Researcher: The target is a cupin domain from Panacagrimonas perspica.

Target sequence: MSTKPFVVGPDQRPSALSVMGAKITPLAPEAAMSDLQVTYQTGEEGVGPPPHSHNWDESFFITKGEVLFTCDGSTSKCNAGTFVHVLGGTVHAFSFGPGGGEILEITGKGSNAIRMFTDISQESARVR

Starting minibinder: SVYDKPVRYSPGSIRNMVADYEIQKLIKDKLKKGEKVDLEEVVDKVMDLYKDADDLDELRKLIKDFAEALYEELK

The predicted pose of the binder on its target:
């Protein structure tokens, strides 16, 4: 139930998911959030999703390193401090640049983002 | 990547994205070590993602074609 404010320190975060080479950590228990999903994502150079789309909006903020962001056939080099917003239904991709990187990703209500990450993580575990 | 076309999120597309990633990783790991890439071994490991699919023989041929194309791209 998410009727009260809370604080989650780095040692109190939910368990991280391994998602195609990325480490994706929800910043709070999903049940404690009502309108947002927020994850912290890290990865080495080249890690990132292929071109894809989903029906929810996605934002991310680059906290460390760089991200190569592709949308509408154009690729942008996004350094730390850059904010990116993608409307639902838009085809997009990103990957971490040289040295790897870290992002904060925010998705809105009705999002299945954490469910999607969980499904991918579970499928990858089956290749063992 | 042989998956240059956009992927719409669905259970089937997740499985294909994971397969693409795992094939590339297995091949890249061998290439980094200077070892020979055994494409049949690569395909065998990835087929676990599809073990409950219909017509496994046809699917295996498609996955092997994908793995071979990825190998040519990466080497």
């Amino acid at each position: 139930m998410s009727t009260k404010p809370f604080v989650v320190g780095p040692d109190q975060r939910p368990s991280a998911l391994s998602v195609m080479g990325a480490k994706i950590t929800p910043l709070a228990p999903e049940a404690a959030m009502s309108d947002l999903q927020v994850t912290y994502q890290t990865g080495e150079e080249g890690v990132g999703p292929p071109p894809h789309s989903h029906n929810w909006d996605e934002s991310f903020f680059i906290t460390k390193g760089e991200v190569l962001f592709t949308c509408d056939g154009s690729t942008s080099k996004c350094n730390a401090g850059t904010f990116v917003h993608v409307l639902g239904g838009t085809v997009h991709a990103f990957s971490f640049g040289p040295g790897g990187g870290e992002i904060l990703e925010i998705t809105g209500k009705g999002s299945n983002a954490i469910r999607m990450f969980t499904d991918i993580s579970q499928e990858s575990a089956r290749v063992r | 990547s042989v998956y240059d076309k956009p992927v719409r999120y669905s259970p089937g597309s997740i499985r294909n994205m994971v397969a693409d990633y795992e094939i590339q990783k297995l091949i890249k790991d061998k290439l980094k070590k200077g070892e020979k890439v055994d494409l049949e071994e690569v395909v065998d490991k990835v087929m676990d993602l599809y073990k409950d699919a219909d017509d496994l023989d046809e699917l295996r041929k498609l996955i092997k074609d994908f793995a071979e194309a990825l190998y040519e791209e990466l080497k």

Modeller: All structures and binding effects discussed here are computed, not measured.

Researcher: What does E22V+L49Q do to the binder?

Modeller: It ranks worse than the starting design, our baseline. Binder E22 in helix 1 and L49 in helix 2 both touch target V127, and L49 also meets E123. The variant has no reliable binding pose, so the loss cannot be traced to either substitution.

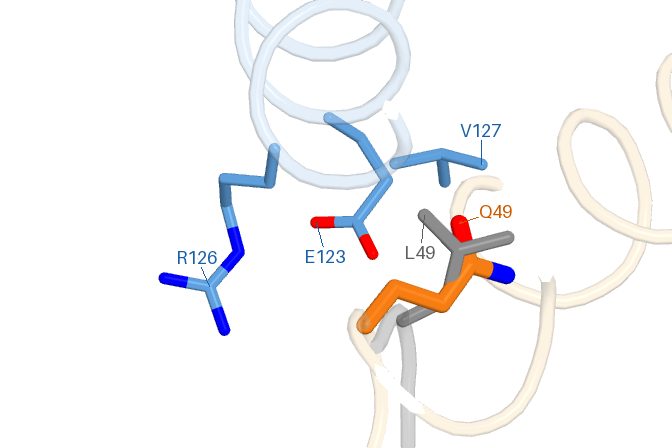
L49Q beside target E123, R126 and V127, with the old side chain gray, the new one orange and target residues blue. Each close-up shows one of several predicted models, with close polar atoms joined by dashes; the discussion ignores those that don't recur across predictions.

Researcher: And P6F+R15E?

Modeller: That is a poorer predicted binder, with no clear placement on the target. In the baseline, loop residue P6 rests against target V91, and R15 in helix 1 forms a salt bridge with target E123, though it also lies near the like-charged R126. Phenylalanine may crowd the loop and glutamate may repel E123, but their effects are not separated.

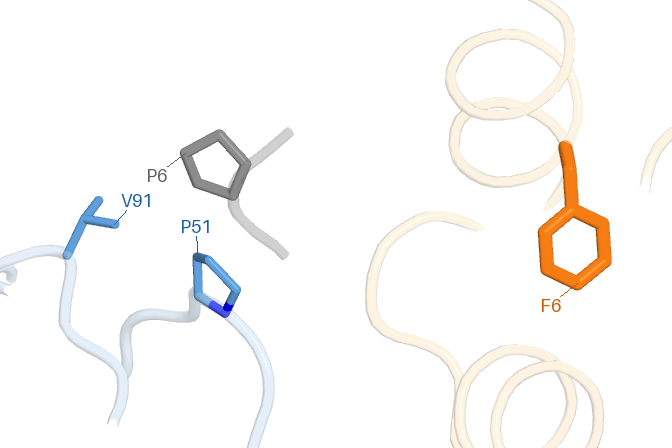
P6F near target P51 and V91, with the variant laid onto the earlier pose.

Researcher: How does I14V fare?

Modeller: It is predicted to be harmless, without improving on the baseline, which stays. In helix 1, valine keeps isoleucine's contacts with target D119 and I120 and adds E123. Elsewhere, binder D52 gains a salt bridge with target R126 and P6 reaches target P51, while L49 leaves E123. A slightly smaller branched hydrophobe seems to suffice.

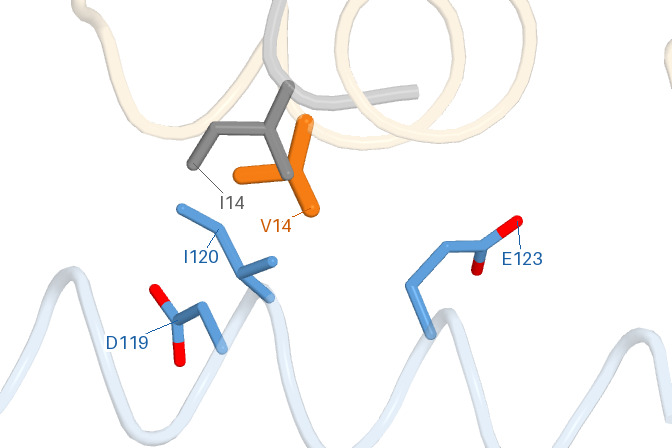
I14V with target D119, I120 and E123.

Researcher: What about M17E?

Modeller: It is expected to reduce affinity. Binder M17 lies in helix 1 against target M20 and P50, both nonpolar. The variant's pose is uncertain, but putting a charge on that greasy surface is plausibly costly.

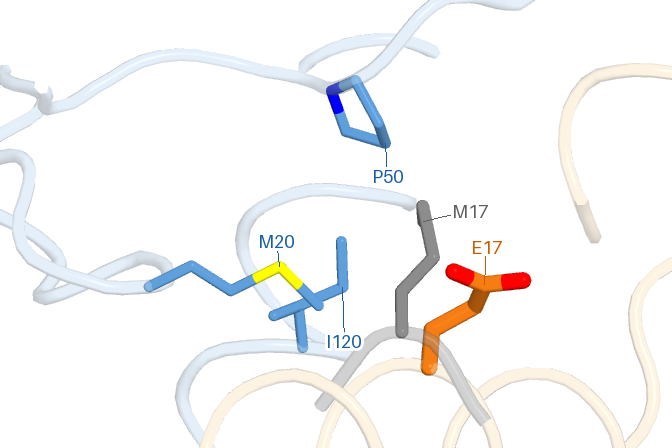
M17E with target M20, P50 and I120.

Researcher: And Y21M?

Modeller: That gives a predicted loss, with no dependable pose. Binder Y21, also in helix 1, leans on target M20 and hydrogen bonds to the backbone of G21. Methionine has neither the ring nor the hydroxyl, and either could matter.

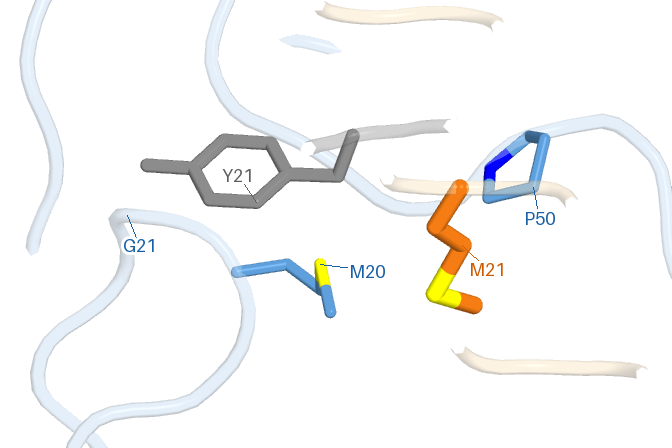
Y21M with target M20, G21 and P50.

Researcher: What happens with P6L?

Modeller: It ranks worse, and the binder finds no convincing position. Leucine is hydrophobic, which should suit target V91, but it is larger than proline. Since the design with phenylalanine here also lost ground, I suspect space is tight.

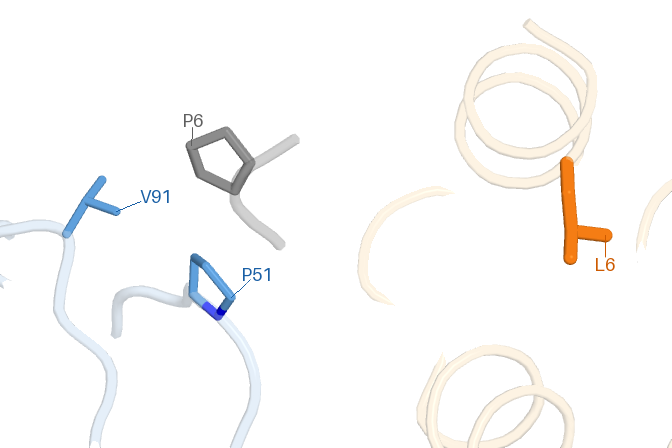
P6L near target P51 and V91, with the variant laid onto the earlier pose.

Researcher: How about I14V+Y21L?

Modeller: The pair is predicted to be harmful, and its pose is unresolved. I14V alone was tolerated, which points to Y21L. Like methionine, leucine cannot make the tyrosine's hydrogen bond to target G21 or offer a flat ring to M20.

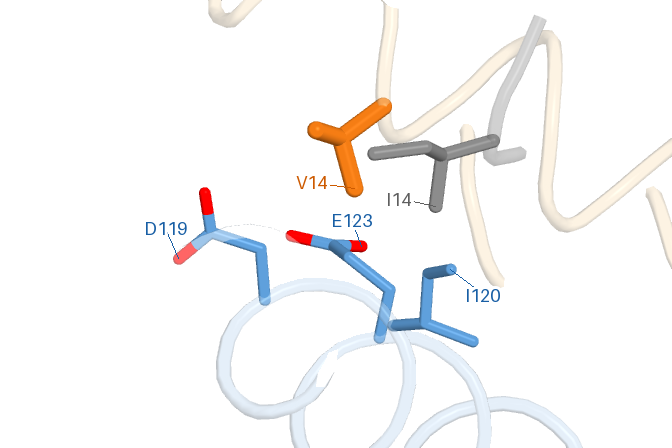
I14V with target D119, I120 and E123.

Researcher: What does L49F do?

Modeller: It makes a poorer predicted binder. Binder L49 sits against target E123 and V127, and a rigid ring may fit badly there. With no trustworthy pose for the variant, that remains a guess.

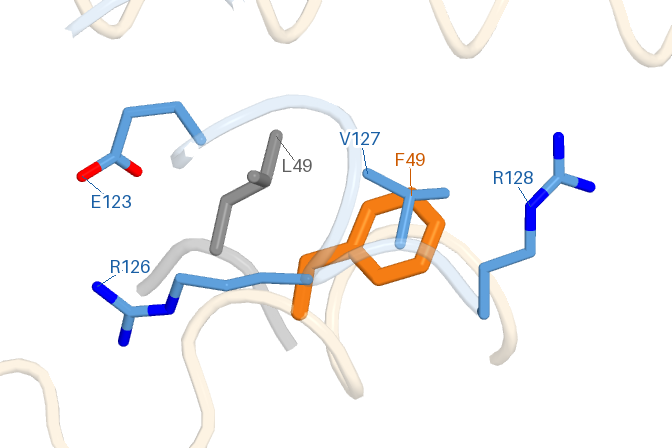
L49F near target E123, R126, V127 and R128, with the variant laid onto the earlier pose.

Researcher: And I14T+Y21L?

Modeller: This is a predicted loss, again without a settled pose. Threonine brings a hydroxyl to the binder position facing target D119 and I120. However, Y21L already accompanied a loss, so this says little about threonine itself.

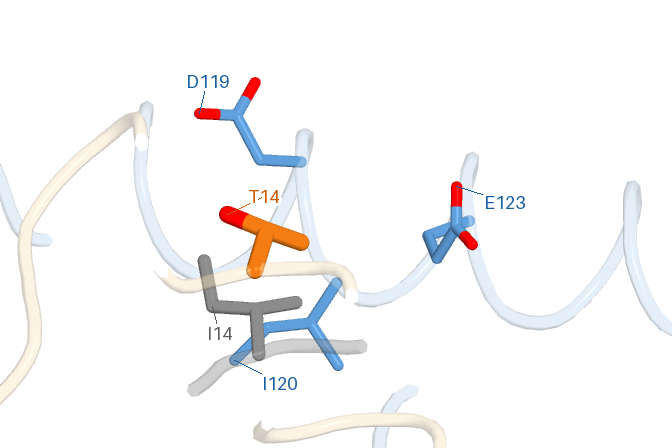
I14T with target D119, I120 and E123.

Researcher: What about D20L?

Modeller: It brings a large predicted gain and becomes the baseline. Binder D20, in helix 1, had no consistent contact, whereas leucine settles against target P50. Replacing a charge with a hydrophobe beside the proline ring probably improves burial.

The pose also shifts. Binder V2, Y3 and Y9 gain contacts with target P51, T70 and H54, respectively, and R15 moves away from the like-charged R126. Binder V18 loses target S124, and E22 loses V127. The benefit may therefore extend beyond the leucine's own contact.

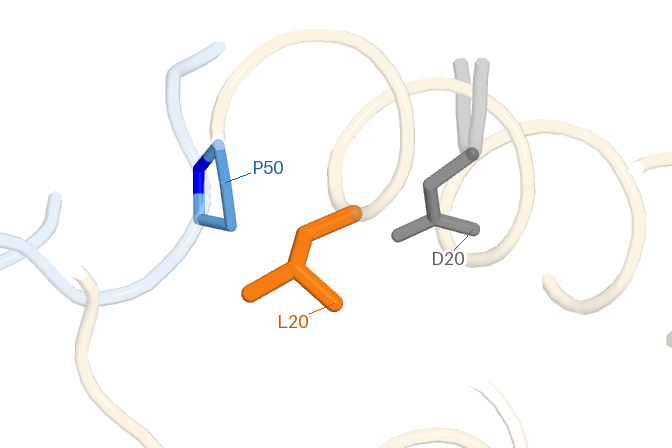
D20L with target P50.

Researcher: With that carried forward, what does Y3H+Q24L do?

Modeller: It ranks about level, so the baseline stays. Binder Y3, in the N-terminal loop, touches target P51, T70, V91 and H92 and hydrogen bonds to the T70 backbone. Histidine retains only the P51 and T70 contacts. In helix 1, L24 keeps the glutamine's contact with target P50 but loses its hydrogen bond to the G48 backbone. Either those lost interactions contribute little, or the substitutions offset each other.

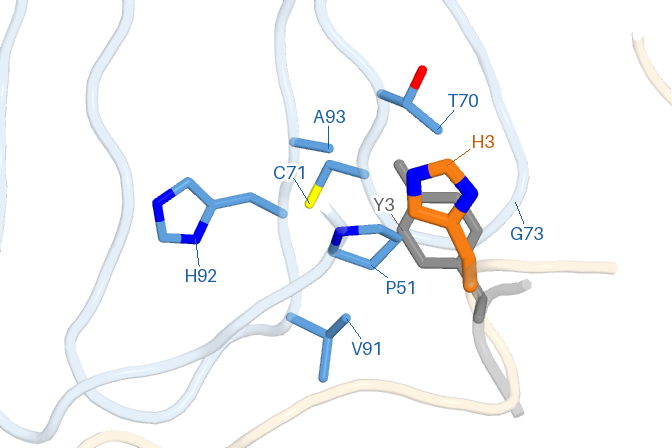
Y3H with target residues including P51, T70, V91 and H92.

Researcher: And Y50F?

Modeller: It is predicted to be harmless but no better, and is not kept. Either ring at this binder loop position touches target V127, so the hydroxyl looks dispensable. Elsewhere, binder Y21 gains target P50, R15 approaches R126 again, and V7 loses a backbone hydrogen bond to P51.

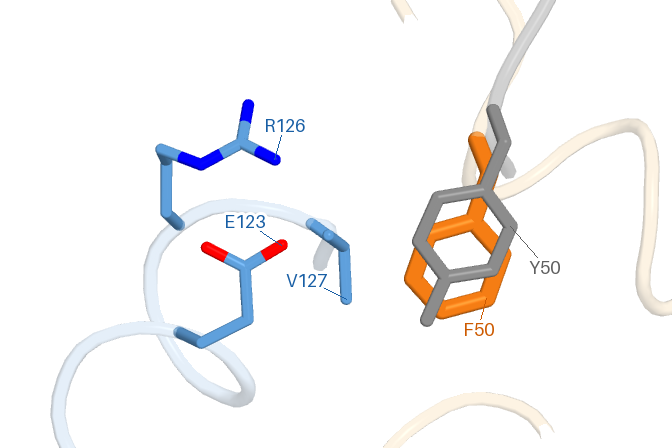
Y50F with target E123, R126 and V127.

Researcher: How does P6A fare?

Modeller: It is expected to enhance affinity and becomes the baseline. Alanine touches target P51 and V91, just as proline did. Binder Y9 gains a hydrogen bond to target D119 and Y21 reaches P50, while V7 loses its backbone bond to P51. A small side chain with a freer backbone may let the loop settle better. That fits the losses with leucine and phenylalanine, although those arose before D20L.

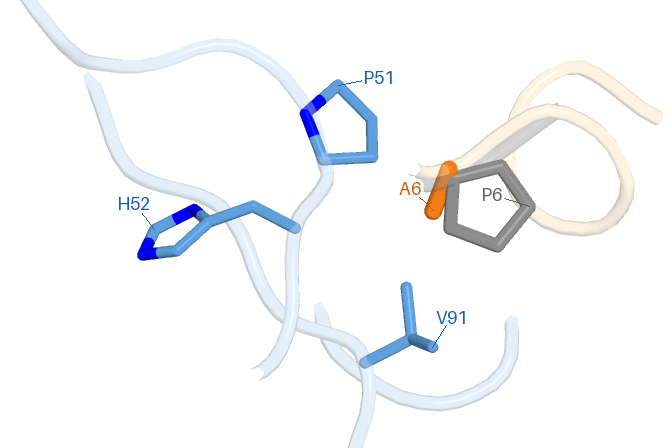
P6A with target P51, H52 and V91.

Researcher: What about Y3E+Y9N?

Modeller: That ranks worse. Binder E3 keeps target V91 and hydrogen bonds to the G73 backbone, but gives up P51 and T70. Further along the loop, N9 retains the backbone bond to target S53 and the contact with H54, but loses W56, M116 and the hydrogen bond to D119. Binder F66 also leaves target P50, while V7 regains its bond to P51. Removing both rings plausibly costs buried surface, though neither substitution is isolated.

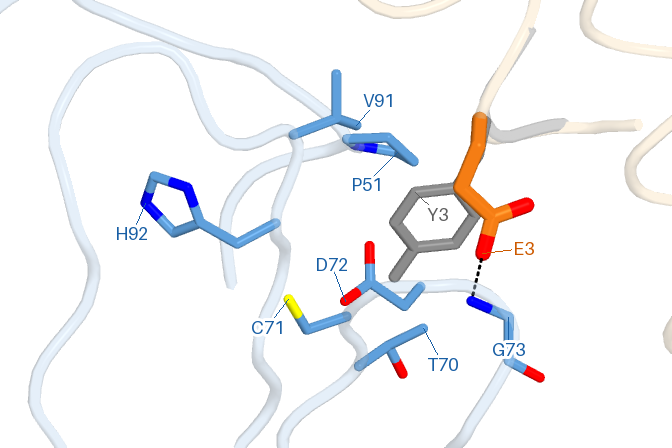
Y3E with target residues including P51, T70, G73 and V91.

Researcher: And V2E?

Modeller: The prediction is essentially unchanged, so V2 stays. Glutamate touches target P51 as valine did. So near the binder's N-terminus, its charge can probably remain in water.

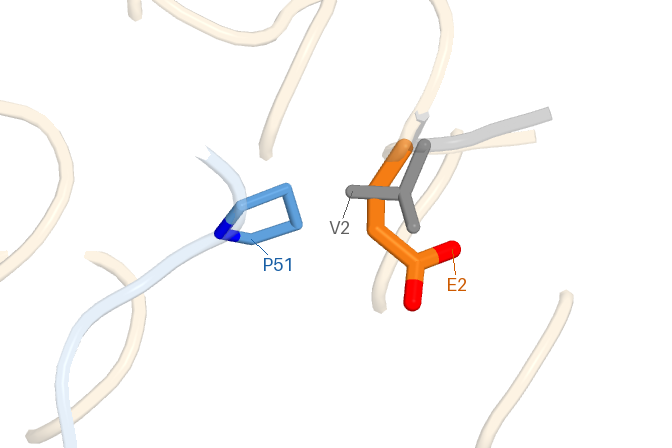
V2E with target P51.

Researcher: What does Y9F+F66Y do?

Modeller: It produces a large predicted loss. Binder Y9 was hydrogen bonded to target S53 and D119 and nestled against H54, W56 and M116, while F66 in helix 3 lay against P50 and P51. Neither replacement holds a lasting contact. Binder V2, Y3 and A6 lose contacts too, while P11 now meets target V91 and E22 meets V127, suggesting a rearranged interface. Removing the hydroxyl that bonds to D119 could be responsible, as could adding one beside the prolines.

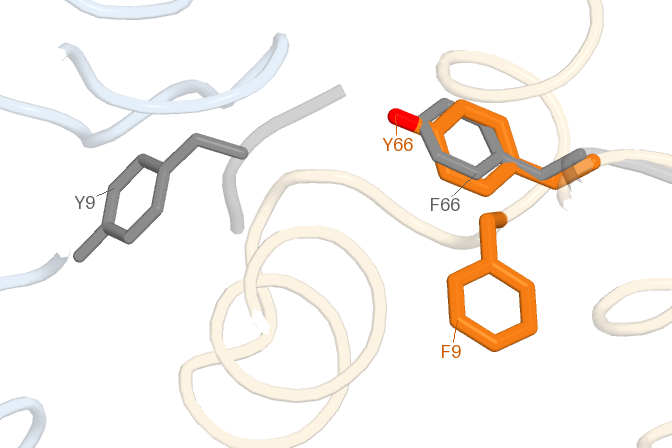
Y9F+F66Y, with the old binder laid onto the new pose and no target residue close enough to draw.

Researcher: How about I14V+L49K?

Modeller: The pair is predicted to be helpful and becomes the baseline. Binder V14 keeps target D119, I120 and E123, K49 only grazes V127 where leucine rested against it, and R15 gains a packing contact with E123. These contacts don't readily explain the gain. I14V alone was neutral, but before D20L and P6A, so lysine cannot take the credit with certainty.

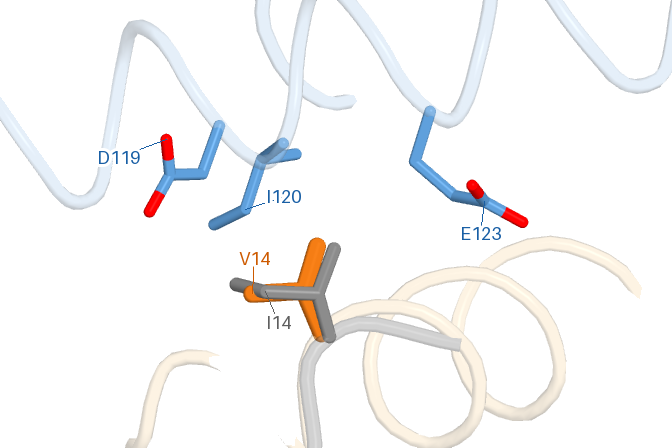
I14V with target D119, I120 and E123.

Researcher: Which design comes out best overall?

Modeller: The one carrying P6A+I14V+D20L+L49K. It ranks far better than the start, and its predicted interface is confident.

Final sequence: SVYDKAVRYSPGSVRNMVALYEIQKLIKDKLKKGEKVDLEEVVDKVMDKYKDADDLDELRKLIKDFAEALYEELK

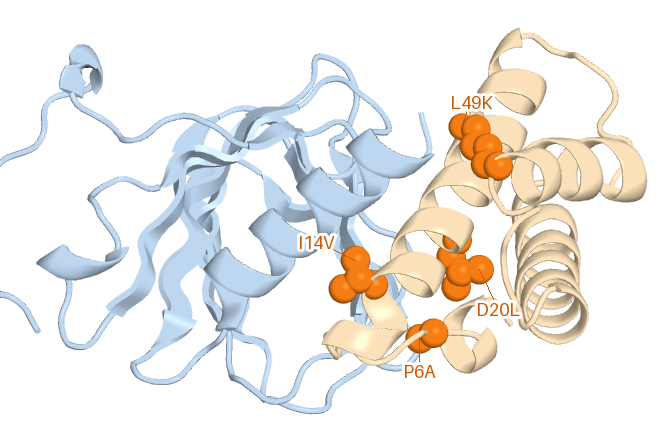
The final complex, with the target pale blue, the binder pale orange and side chains that differ from the start as orange spheres.

Researcher: So what does this target want from a binder?

Modeller: The predictions favor nonpolar cover for target P50 and P51, supplied by binder L20, Y21 and F66, with the clearest gain coming from leucine at 20. They favor a small residue at binder 6, against target P51 and V91, and backbone hydrogen bonds from binder V7 and Y9 to target S53.

Tyrosine is favored at binder 21, where it bonds to the target backbone at M20 and G21. It also looks worth keeping at 9, where it reaches target W56, M116 and D119, although it was only changed in pairs. Along the target helix, binder V14 and V18 provide branched hydrophobes against I120, and R15 lies against E123. Binder positions 2, 3, 24 and 50 appear more tolerant.

The predictions argue against bulk at binder 6, glutamate in place of M17, aliphatic replacements for Y21 and phenylalanine at 49. They also disfavor P6F+R15E, E22V+L49Q, Y3E+Y9N and especially Y9F+F66Y, without showing how much each member of a pair contributes.